# Interface edits in a minibinder against a LytTR family regulator

The target is a LytTR family transcriptional regulator from Spirosoma.

Target sequence: MTFFFEQATVISTELLDCLPIRLYARNDSRQLCSPADIVCLEAEKNYCWVCLKDGQRLLTTKTLKHHHSQLPANWFVRLHRNCVVNRQFIEKIELADGSYRVDVTTGESFPVSRRRWREIRRQLLGNQAIKSRSIMASFR

Starting binder sequence: QSLSAKFEKILRKLFENGMLSFNYMRRLYRSWRRKAKSREERREIRRIYREGRREMRRYYREQRRAAQ

Predicted structure:
């Protein structure tokens, strides 16, 4: 079973650009990045690779957990313990050999944890439920 | 449109899209507070932030009760 995704809307881009994050890259620890440019985060022991849409892969001195916590919730989806993907770049999700894989627009493919699949499916396909729960309307 | 109105709109949009966490809201608040040009603007941004936290706490308490 294969799911195909459309590119992010203008509204999503606006929300992704509202707060840049600091990468803590080894060669430039103060480098800032828009979340809109991040394709994925990959853990390597106590470090994290930040993979950008332009093809750069930057080794950082912070953990995947740290970077994920600095990003908008539910837009950066945790596929397994070592991988977080930006849903903006998901091209398709397909079932292969009894497990799901996520393909991103840069050509990379990532396995999805079986334990996490039900939650990930809900995050990616269940956005409609959040619209009906706009309790923050009281901010007006 | 005032700075505080823009802040409130961004928080609402992030929450409606499921993109808002307590940590992200705090980071956004700090960023918006630095943009404020007056005591009155800073006070309004702080009020919106505090109200937002209360509403999110209420929301998650209700979700927890509903799951019991």
């Amino acid at each position: 079973m294969t799911f195909f995704f459309e590119q992010a809307t203008v509204i999503s881009t606006e929300l992704l650009d509202c707060l840049p994050i600091r990468l803590y890259a080894r060669n430039d620890s103060r480098q800032l990045c828009s979340p809109a440019d991040i394709v994925c985060l990959e853990a390597e022991k106590n470090y994290c690779w930040v993979c950008l849409k332009d093809g750069q892969r930057l080794l950082t001195t912070k953990t995947l957990k740290h970077h994920h916590s600095q990003l908008p919730a539910n837009w950066f989806v945790r596929l397994h313990r070592n991988c977080v993907v930006n849903r903006q770049f998901i091209e398709k999700i397909e079932l292969a050999d009894g497990s799901y894989r996520v393909d991103v627009t840069t050509g990379e493919s990532f396995p999805v944890s079986r334990r996490r699949w039900r939650e990930i499916r809900r995050q990616l396909l269940g956005n409609q439920a959040i619209k009906s729960r706009s309790i923050m309307a009281s901010f007006r | 449109q005032s700075l505080s109105a823009k802040f409130e709109k961004i928080l609402r949009k992030l929450f409606e899209n499921g993109m808002l966490s307590f940590n992200y809201m705090r980071r956004l608040y700090r960023s918006w507070r630095r943009k404020a040009k007056s005591r009155e603007e800073r006070r309004e941004i702080r009020r919106i932030y505090r109200e937002g936290r209360r509403e999110m706490r209420r929301y998650y308490r209700e979700q927890r009760r509903a799951a019991q």

All structures and effects on binding described here are computed, not measured.

## Round 1

The binder edits L20D/R27E/E51I are predicted to impair binding severely, and the starting design remains the running best. Binder R27, in helix 2, originally lies against target L19 and Q70 and hydrogen-bonds to Q70, including its backbone. The variant cannot be placed reliably. Glutamate is shorter and cannot donate hydrogen bonds as arginine does, a plausible cause, although the other edits may contribute.

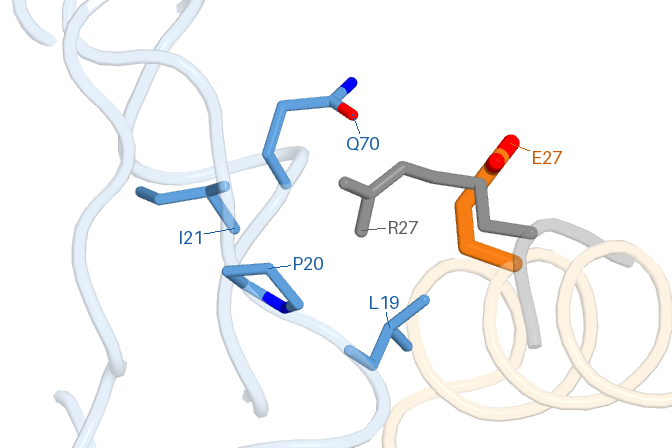
R27E, with the old side chain in gray, the new one in orange, and target L19, P20, I21 and Q70 in blue. Each close-up shows one of several predicted models, with close polar atoms joined by dashes; the text counts only contacts that most of the models share.

## Round 2

M19A/R27M/E51K comes out far behind in the prediction. In the running best, binder loop residue M19 nestles among target L15, L16, P72 and W75 and shares a backbone hydrogen bond with target A73. Alanine would leave much of this hydrophobic site empty, while methionine at binder position 27 lacks arginine's polar tip. Either loss could explain why no dependable complex emerges.

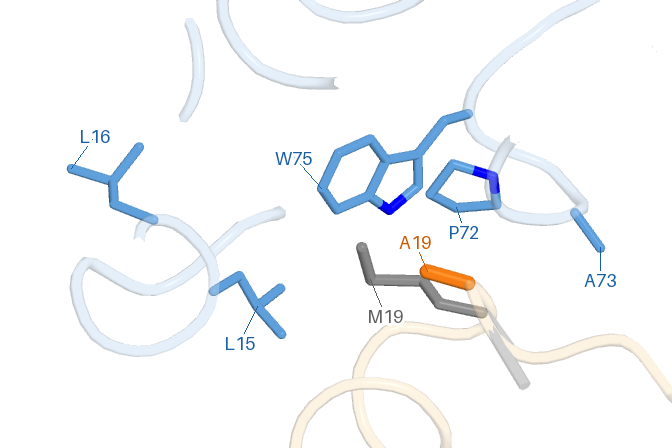
M19A beside target L15, L16, P72, A73 and W75.

## Round 3

With G18L/Y24M, the design is predicted to bind much worse. Before the edits, the backbone of binder loop residue G18 hydrogen-bonds to target N74, and Y24 in binder helix 2 rests against target L19, Q70, L71 and P72. The variant's position is uncertain, perhaps because flexible methionine replaces the broad ring poorly, or because leucine strains the loop.

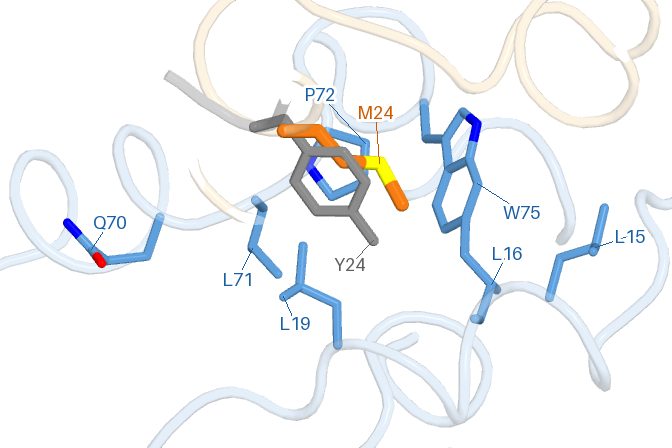
Y24M with target residues including L19, Q70, L71 and P72.

## Round 4

M19V/Y59L is predicted to impair binding greatly, leaving no well-defined complex. Binder Y59, in helix 3, has no consistent target contact, so suspicion falls mainly on binder position 19. Valine is hydrophobic but short and branched, and may not reach target L15 and W75 as methionine does.

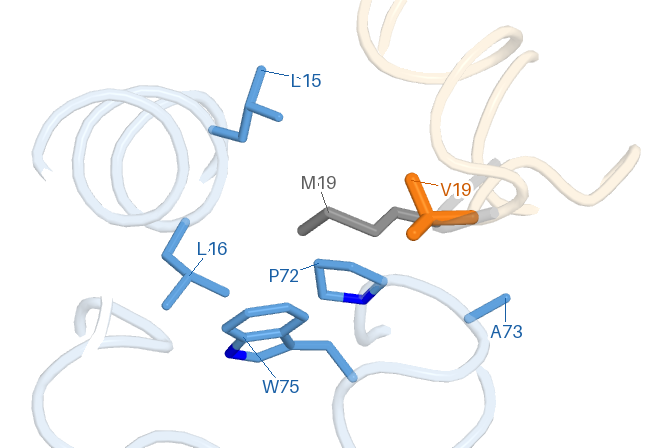
M19V overlaid on the earlier design's pose, near target L15, L16, P72 and W75.

## Round 5

The prediction puts I10R/R27P far behind the running best, with no settled placement. Binder I10, in helix 1, normally contacts target C18, so arginine brings charge to a nonpolar contact. Proline removes the side chain that bonds to target Q70 and probably distorts binder helix 2 as well.

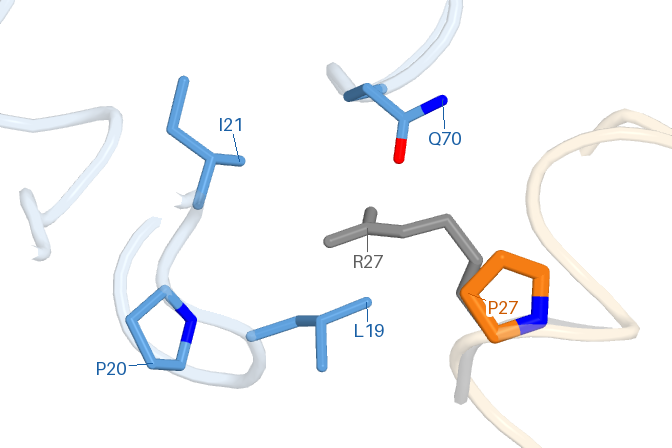
R27P superimposed on the earlier pose, with target L19, P20, I21 and Q70.

## Round 6

M19W/S21I/R27M is predicted to bind far worse. Binder loop residue S21 only grazes target A73, whereas the other edited positions are closely engaged. Tryptophan may be too bulky for the site by target P72 and W75, and methionine cannot reproduce arginine's bonding to target Q70. Without a trustworthy complex, these remain inferences.

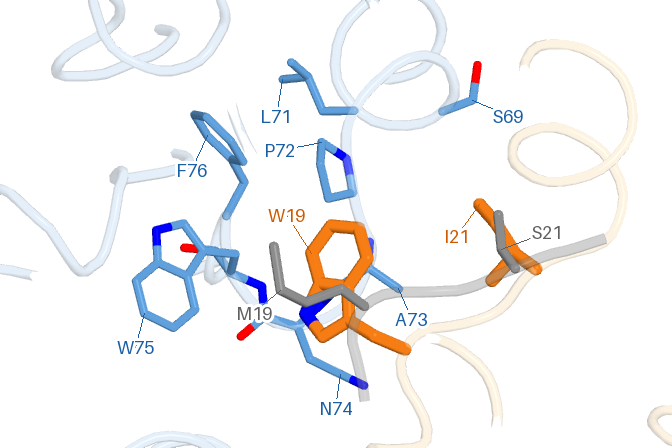
M19W/S21I laid onto the earlier pose, near target P72, A73, N74 and W75.

## Round 7

Y24H/E51P/E62P comes out far behind in the prediction, and its binding mode is unresolved. Histidine offers a smaller, more polar ring to target L19 and L71. Binder E51 and E62 have little or no target contact, but prolines there could break helix 3, so the cause may lie in the fold.

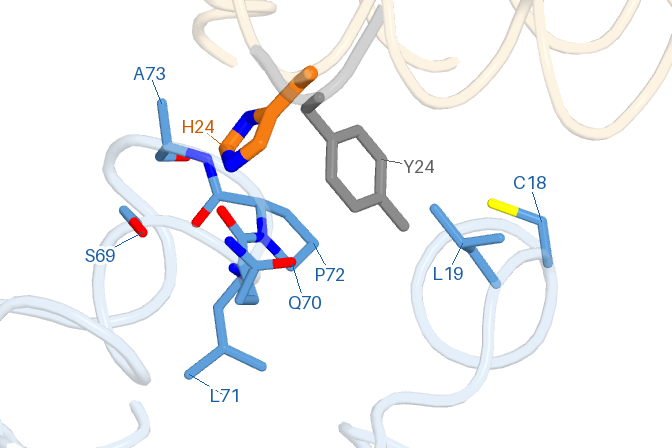
Y24H overlaid on the earlier pose, beside target L19, Q70, L71 and P72.

## Round 8

Predicted binding is much worse with E16D/L20Q/Q63A, and no reliable interface appears. In the running best, binder E16 only brushes target I130, binder L20 only brushes target A73, and binder Q63 makes no lasting contact. These contacts do not explain so large a loss.

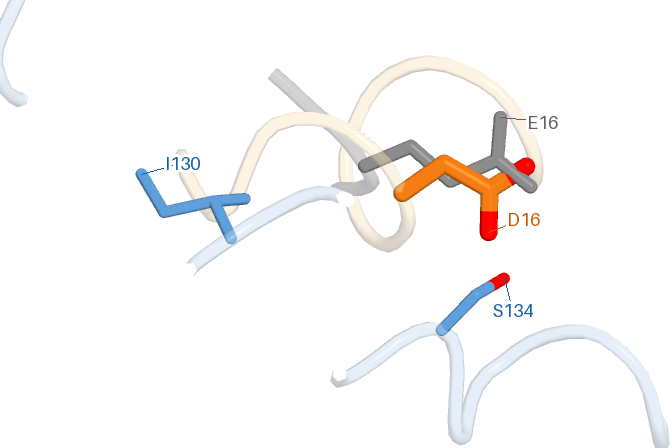
E16D placed on the earlier pose, with target I130 and S134.

## Round 9

M19A/R27M is predicted to impair binding severely, again without a credible placement. This repeats round 2 without E51K, so that charge reversal is not needed for the loss. The likely costs are reduced burial around target W75 and missing hydrogen bonds to target Q70, but their shares cannot be separated.

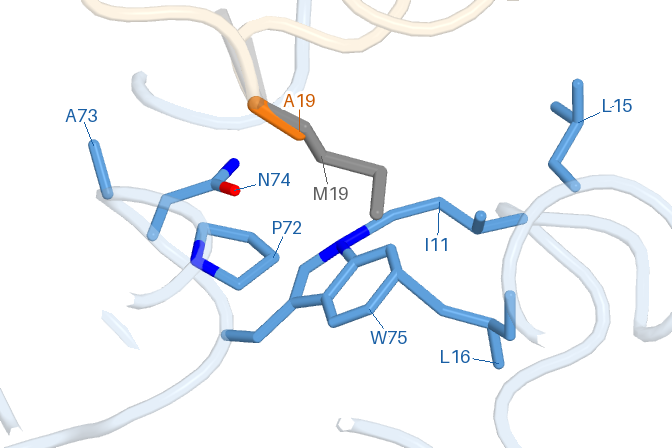
M19A among target I11, L15, L16, P72 and W75.

## Round 10

L14P/F15K/E62R falls far behind in the prediction. In binder helix 1, L14 originally meets target L15, and F15 meets target I135. Proline probably disrupts that helix, while lysine puts charge against a hydrophobic partner. Both are plausible reasons why the variant finds no stable position.

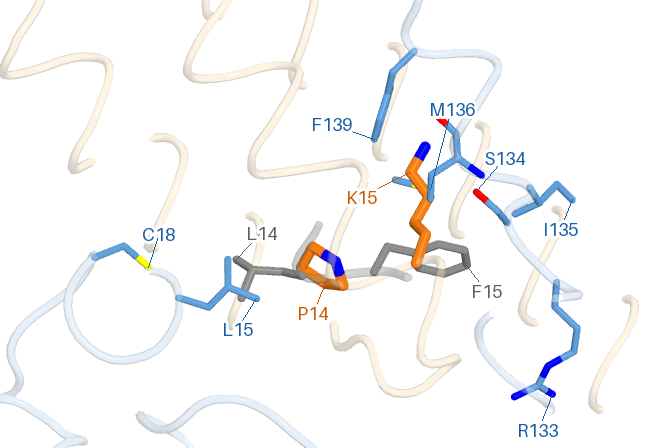
L14P/F15K superimposed on the earlier pose, near target L15, C18, I135 and F139.

## Round 11

The R12L/Y24I/L28F variant is predicted to bind much worse, and its orientation is uncertain. Binder Y24 and L28, a turn apart in helix 2, both lean on target L19, while binder R12 scarcely reaches target F139. Removing one ring and adding another nearby may spoil the fit even though the surface stays hydrophobic.

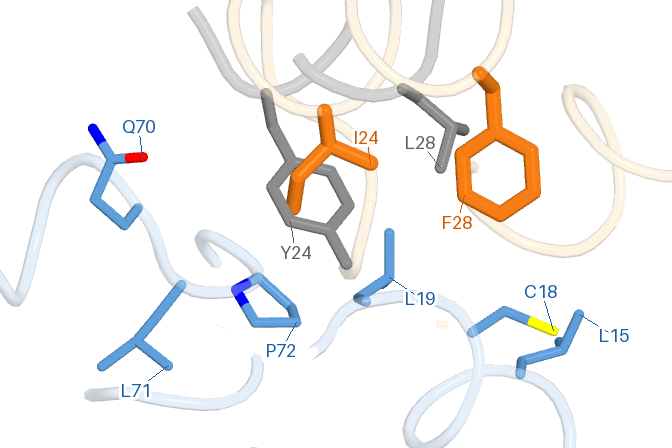
Y24I/L28F with target C18, L19, Q70, L71 and P72.

## Round 12

L20F/W32Y/Y59T is predicted to impair binding greatly, so the starting design is still the running best. Binder L20 and W32 make only glancing contact with target A73 and C18, respectively, and binder Y59 has no steady partner. The variant yields no dependable complex, which these contacts do not account for.

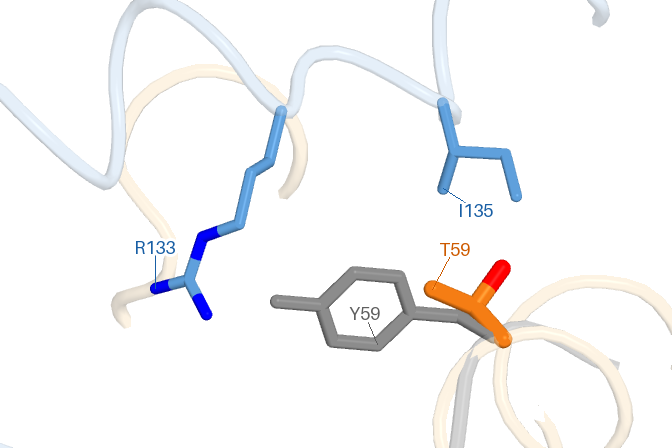
Y59T laid onto the earlier pose, beside target R133 and I135.

## Round 13

E8R/G18H/G52F is predicted to bind better and becomes the running best. Binder H18 keeps the backbone hydrogen bond to target N74, adds one to the backbone of target Q128, and lies against target I130. In binder helix 3, F52 reaches target M136 and F139, where glycine hardly touched F139. Binder R8 retains contact with target F139, and binder I10 gains target E14. Replacing glycines with rings appears to extend the interface, although no single edit can take the credit.

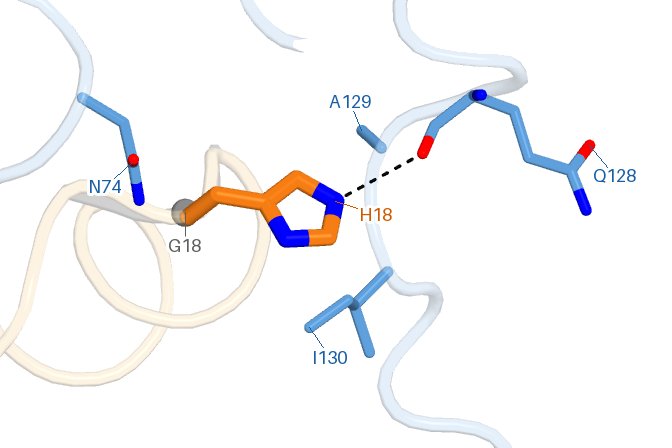
G18H with target N74, Q128, A129 and I130.

## Round 14

E16A/S31Y/Y59H comes out ahead in the prediction and is carried forward. In binder helix 2, Y31 covers target L19 and P20, where serine only skimmed L19. Binder E16, which by now engages the target, gives up its packing with I130 and hydrogen bonds to S132 on becoming alanine, but keeps a backbone bond to target I130. Binder H59 retains target I135 but loses I130.

Elsewhere, binder R12 and W32 gain hydrogen bonds to the backbones of target F139 and C18, respectively, and binder F15 loses target M136. The added aromatic contact and new bonds may outweigh the losses.

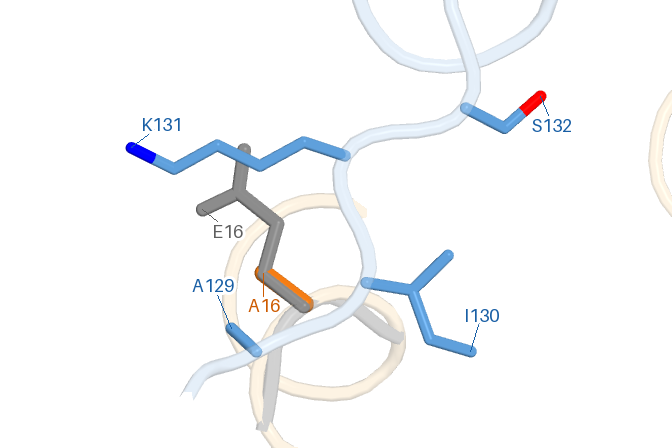
E16A alongside target A129, I130, K131 and S132.

## Round 15

I10F/Y24N/R27M is predicted to bind far worse than the running best and cannot be positioned with confidence. Losing binder Y24 and R27 together probably strips much of the contact around target L19 and Q70. Phenylalanine at binder position 10 may also crowd target E14 and C18.

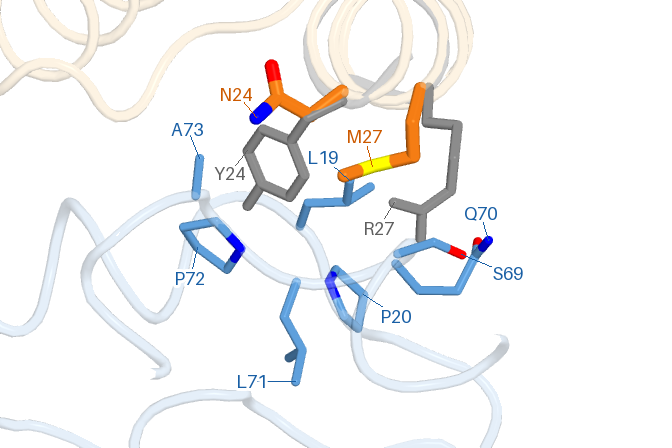
Y24N/R27M overlaid on the earlier pose, near target L19, Q70, L71 and P72.

## Round 16

N23E/Y31R comes out far behind in the prediction and is dropped. Binder R31 still reaches target L19 and P20, but a charged side chain may suit them less than a ring does. Binder position 23 loses what is now only a faint contact with target S69. Further away, binder R8, I10 and W32 lose their links to target F139, E14 and C18, respectively, while binder M19 gains target L16, suggesting a wider shift.

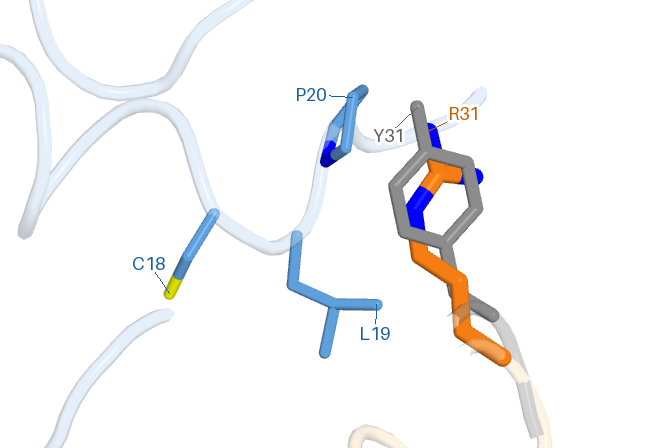
Y31R beside target C18, L19 and P20.

## Round 17

E51D/F52I leaves predicted binding about the same, and the running best stands. Binder E51 contacts target F139, and binder F52 contacts target I135 and F139, whereas neither smaller replacement holds a steady contact. Binder L28 meanwhile gains target L19. Either that compensates, or these helix 3 contacts contribute little.

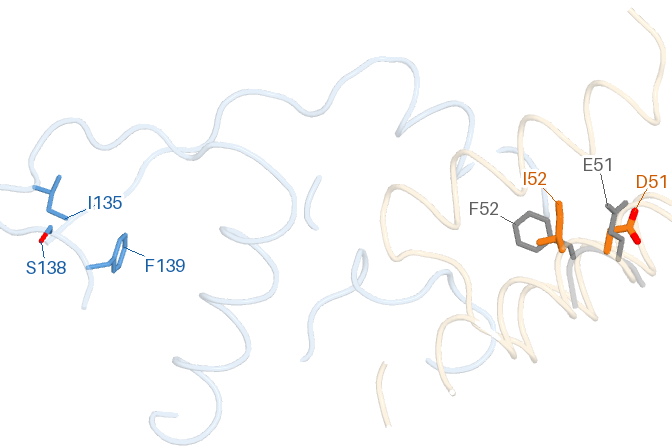
E51D/F52I with target I135, S138 and F139.

## Round 18

H18F/Y31F is predicted to bind worse and is not kept. Binder F18 preserves the backbone bond to target N74 and still touches Q128, but loses histidine's hydrogen bond to the Q128 backbone and its contact with target I130. Binder F15 also loses target I130. Because binder F31 retains target L19 and P20, the loss of histidine's polar ring is the likelier cause, though it is not isolated.

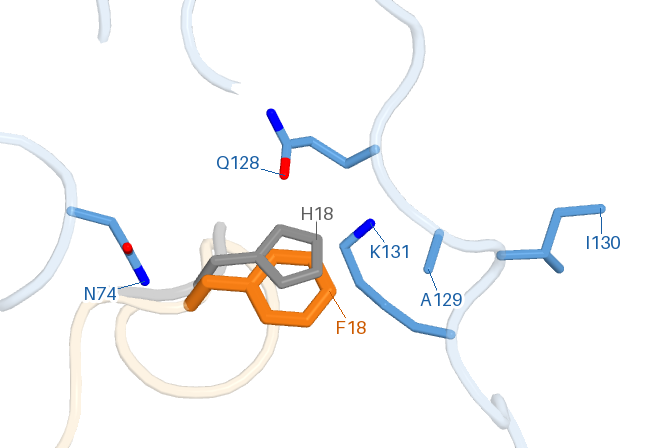
H18F near target N74, Q128, A129 and I130.

## Round 19

K13E/N17F is predicted to improve binding and gives the new running best. At the end of binder helix 1, N17 touches only target I11, whereas F17 spans target I11, L15 and A129. Binder E13 keeps lysine's contact with target L15, and binder F15 loses target I130. Fuller coverage of a nonpolar patch plausibly explains the gain, although the charge reversal may contribute.

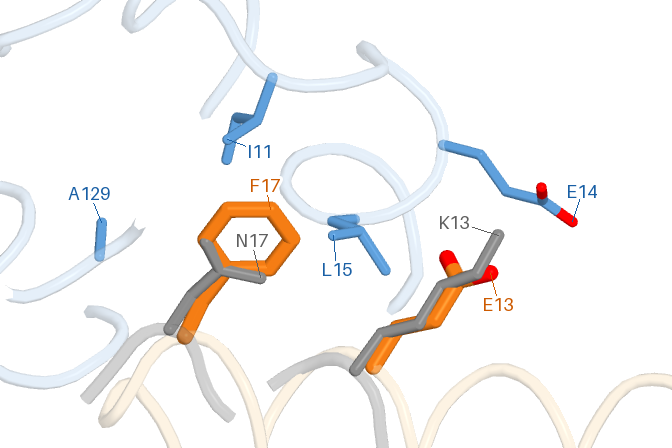
K13E/N17F with target I11, E14, L15 and A129.

## The final design

The overall best is the round 19 design, which carries E8R/K13E/E16A/N17F/G18H/S31Y/G52F/Y59H. It is predicted to bind far better than the starting design, with a confidently modelled interface.

Final binder sequence: QSLSAKFRKILRELFAFHMLSFNYMRRLYRYWRRKAKSREERREIRRIYREFRREMRRHYREQRRAAQ

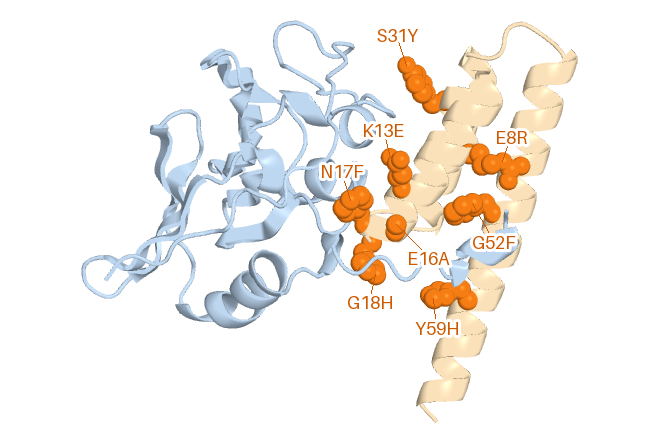
The whole final complex, with the target in pale blue, the binder in pale orange, and side chains that differ from the start as orange spheres.

## What the predictions favor for this target

The predictions favor close hydrophobic coverage of target I11, L15, C18, L19, P20, P72 and W75, supported by hydrogen bonds to the target backbone. Binder M19, Y24 and R27 appear to carry the core. They supply a long, flexible nonpolar chain by target P72 and W75, a broad ring by target L19 and L71, and a long hydrogen-bond donor for target Q70. Every variant replacing one of them is predicted to bind far worse, although each also carries other edits.

Around that core, the favored designs have aromatic rings at binder position 17, facing target I11, L15 and A129, and position 31, facing target L19 and P20. At binder position 18, they have a polar ring that can bond to the backbone of target Q128. Binder I10, L14 and L28 add nonpolar contact, and binder K9 forms a salt bridge with target E14. Binder R8, R12, I48, E51 and F52 surround target F139, though positions 51 and 52 tolerate the smaller pair tried.

The predictions argue against shrinking or enlarging binder M19, removing the tyrosine at 24 or arginine at 27, placing charge at positions 10, 15 or 31, and putting proline in the helices. Because these lessons come from combined edits, they apply most firmly to the combinations tested.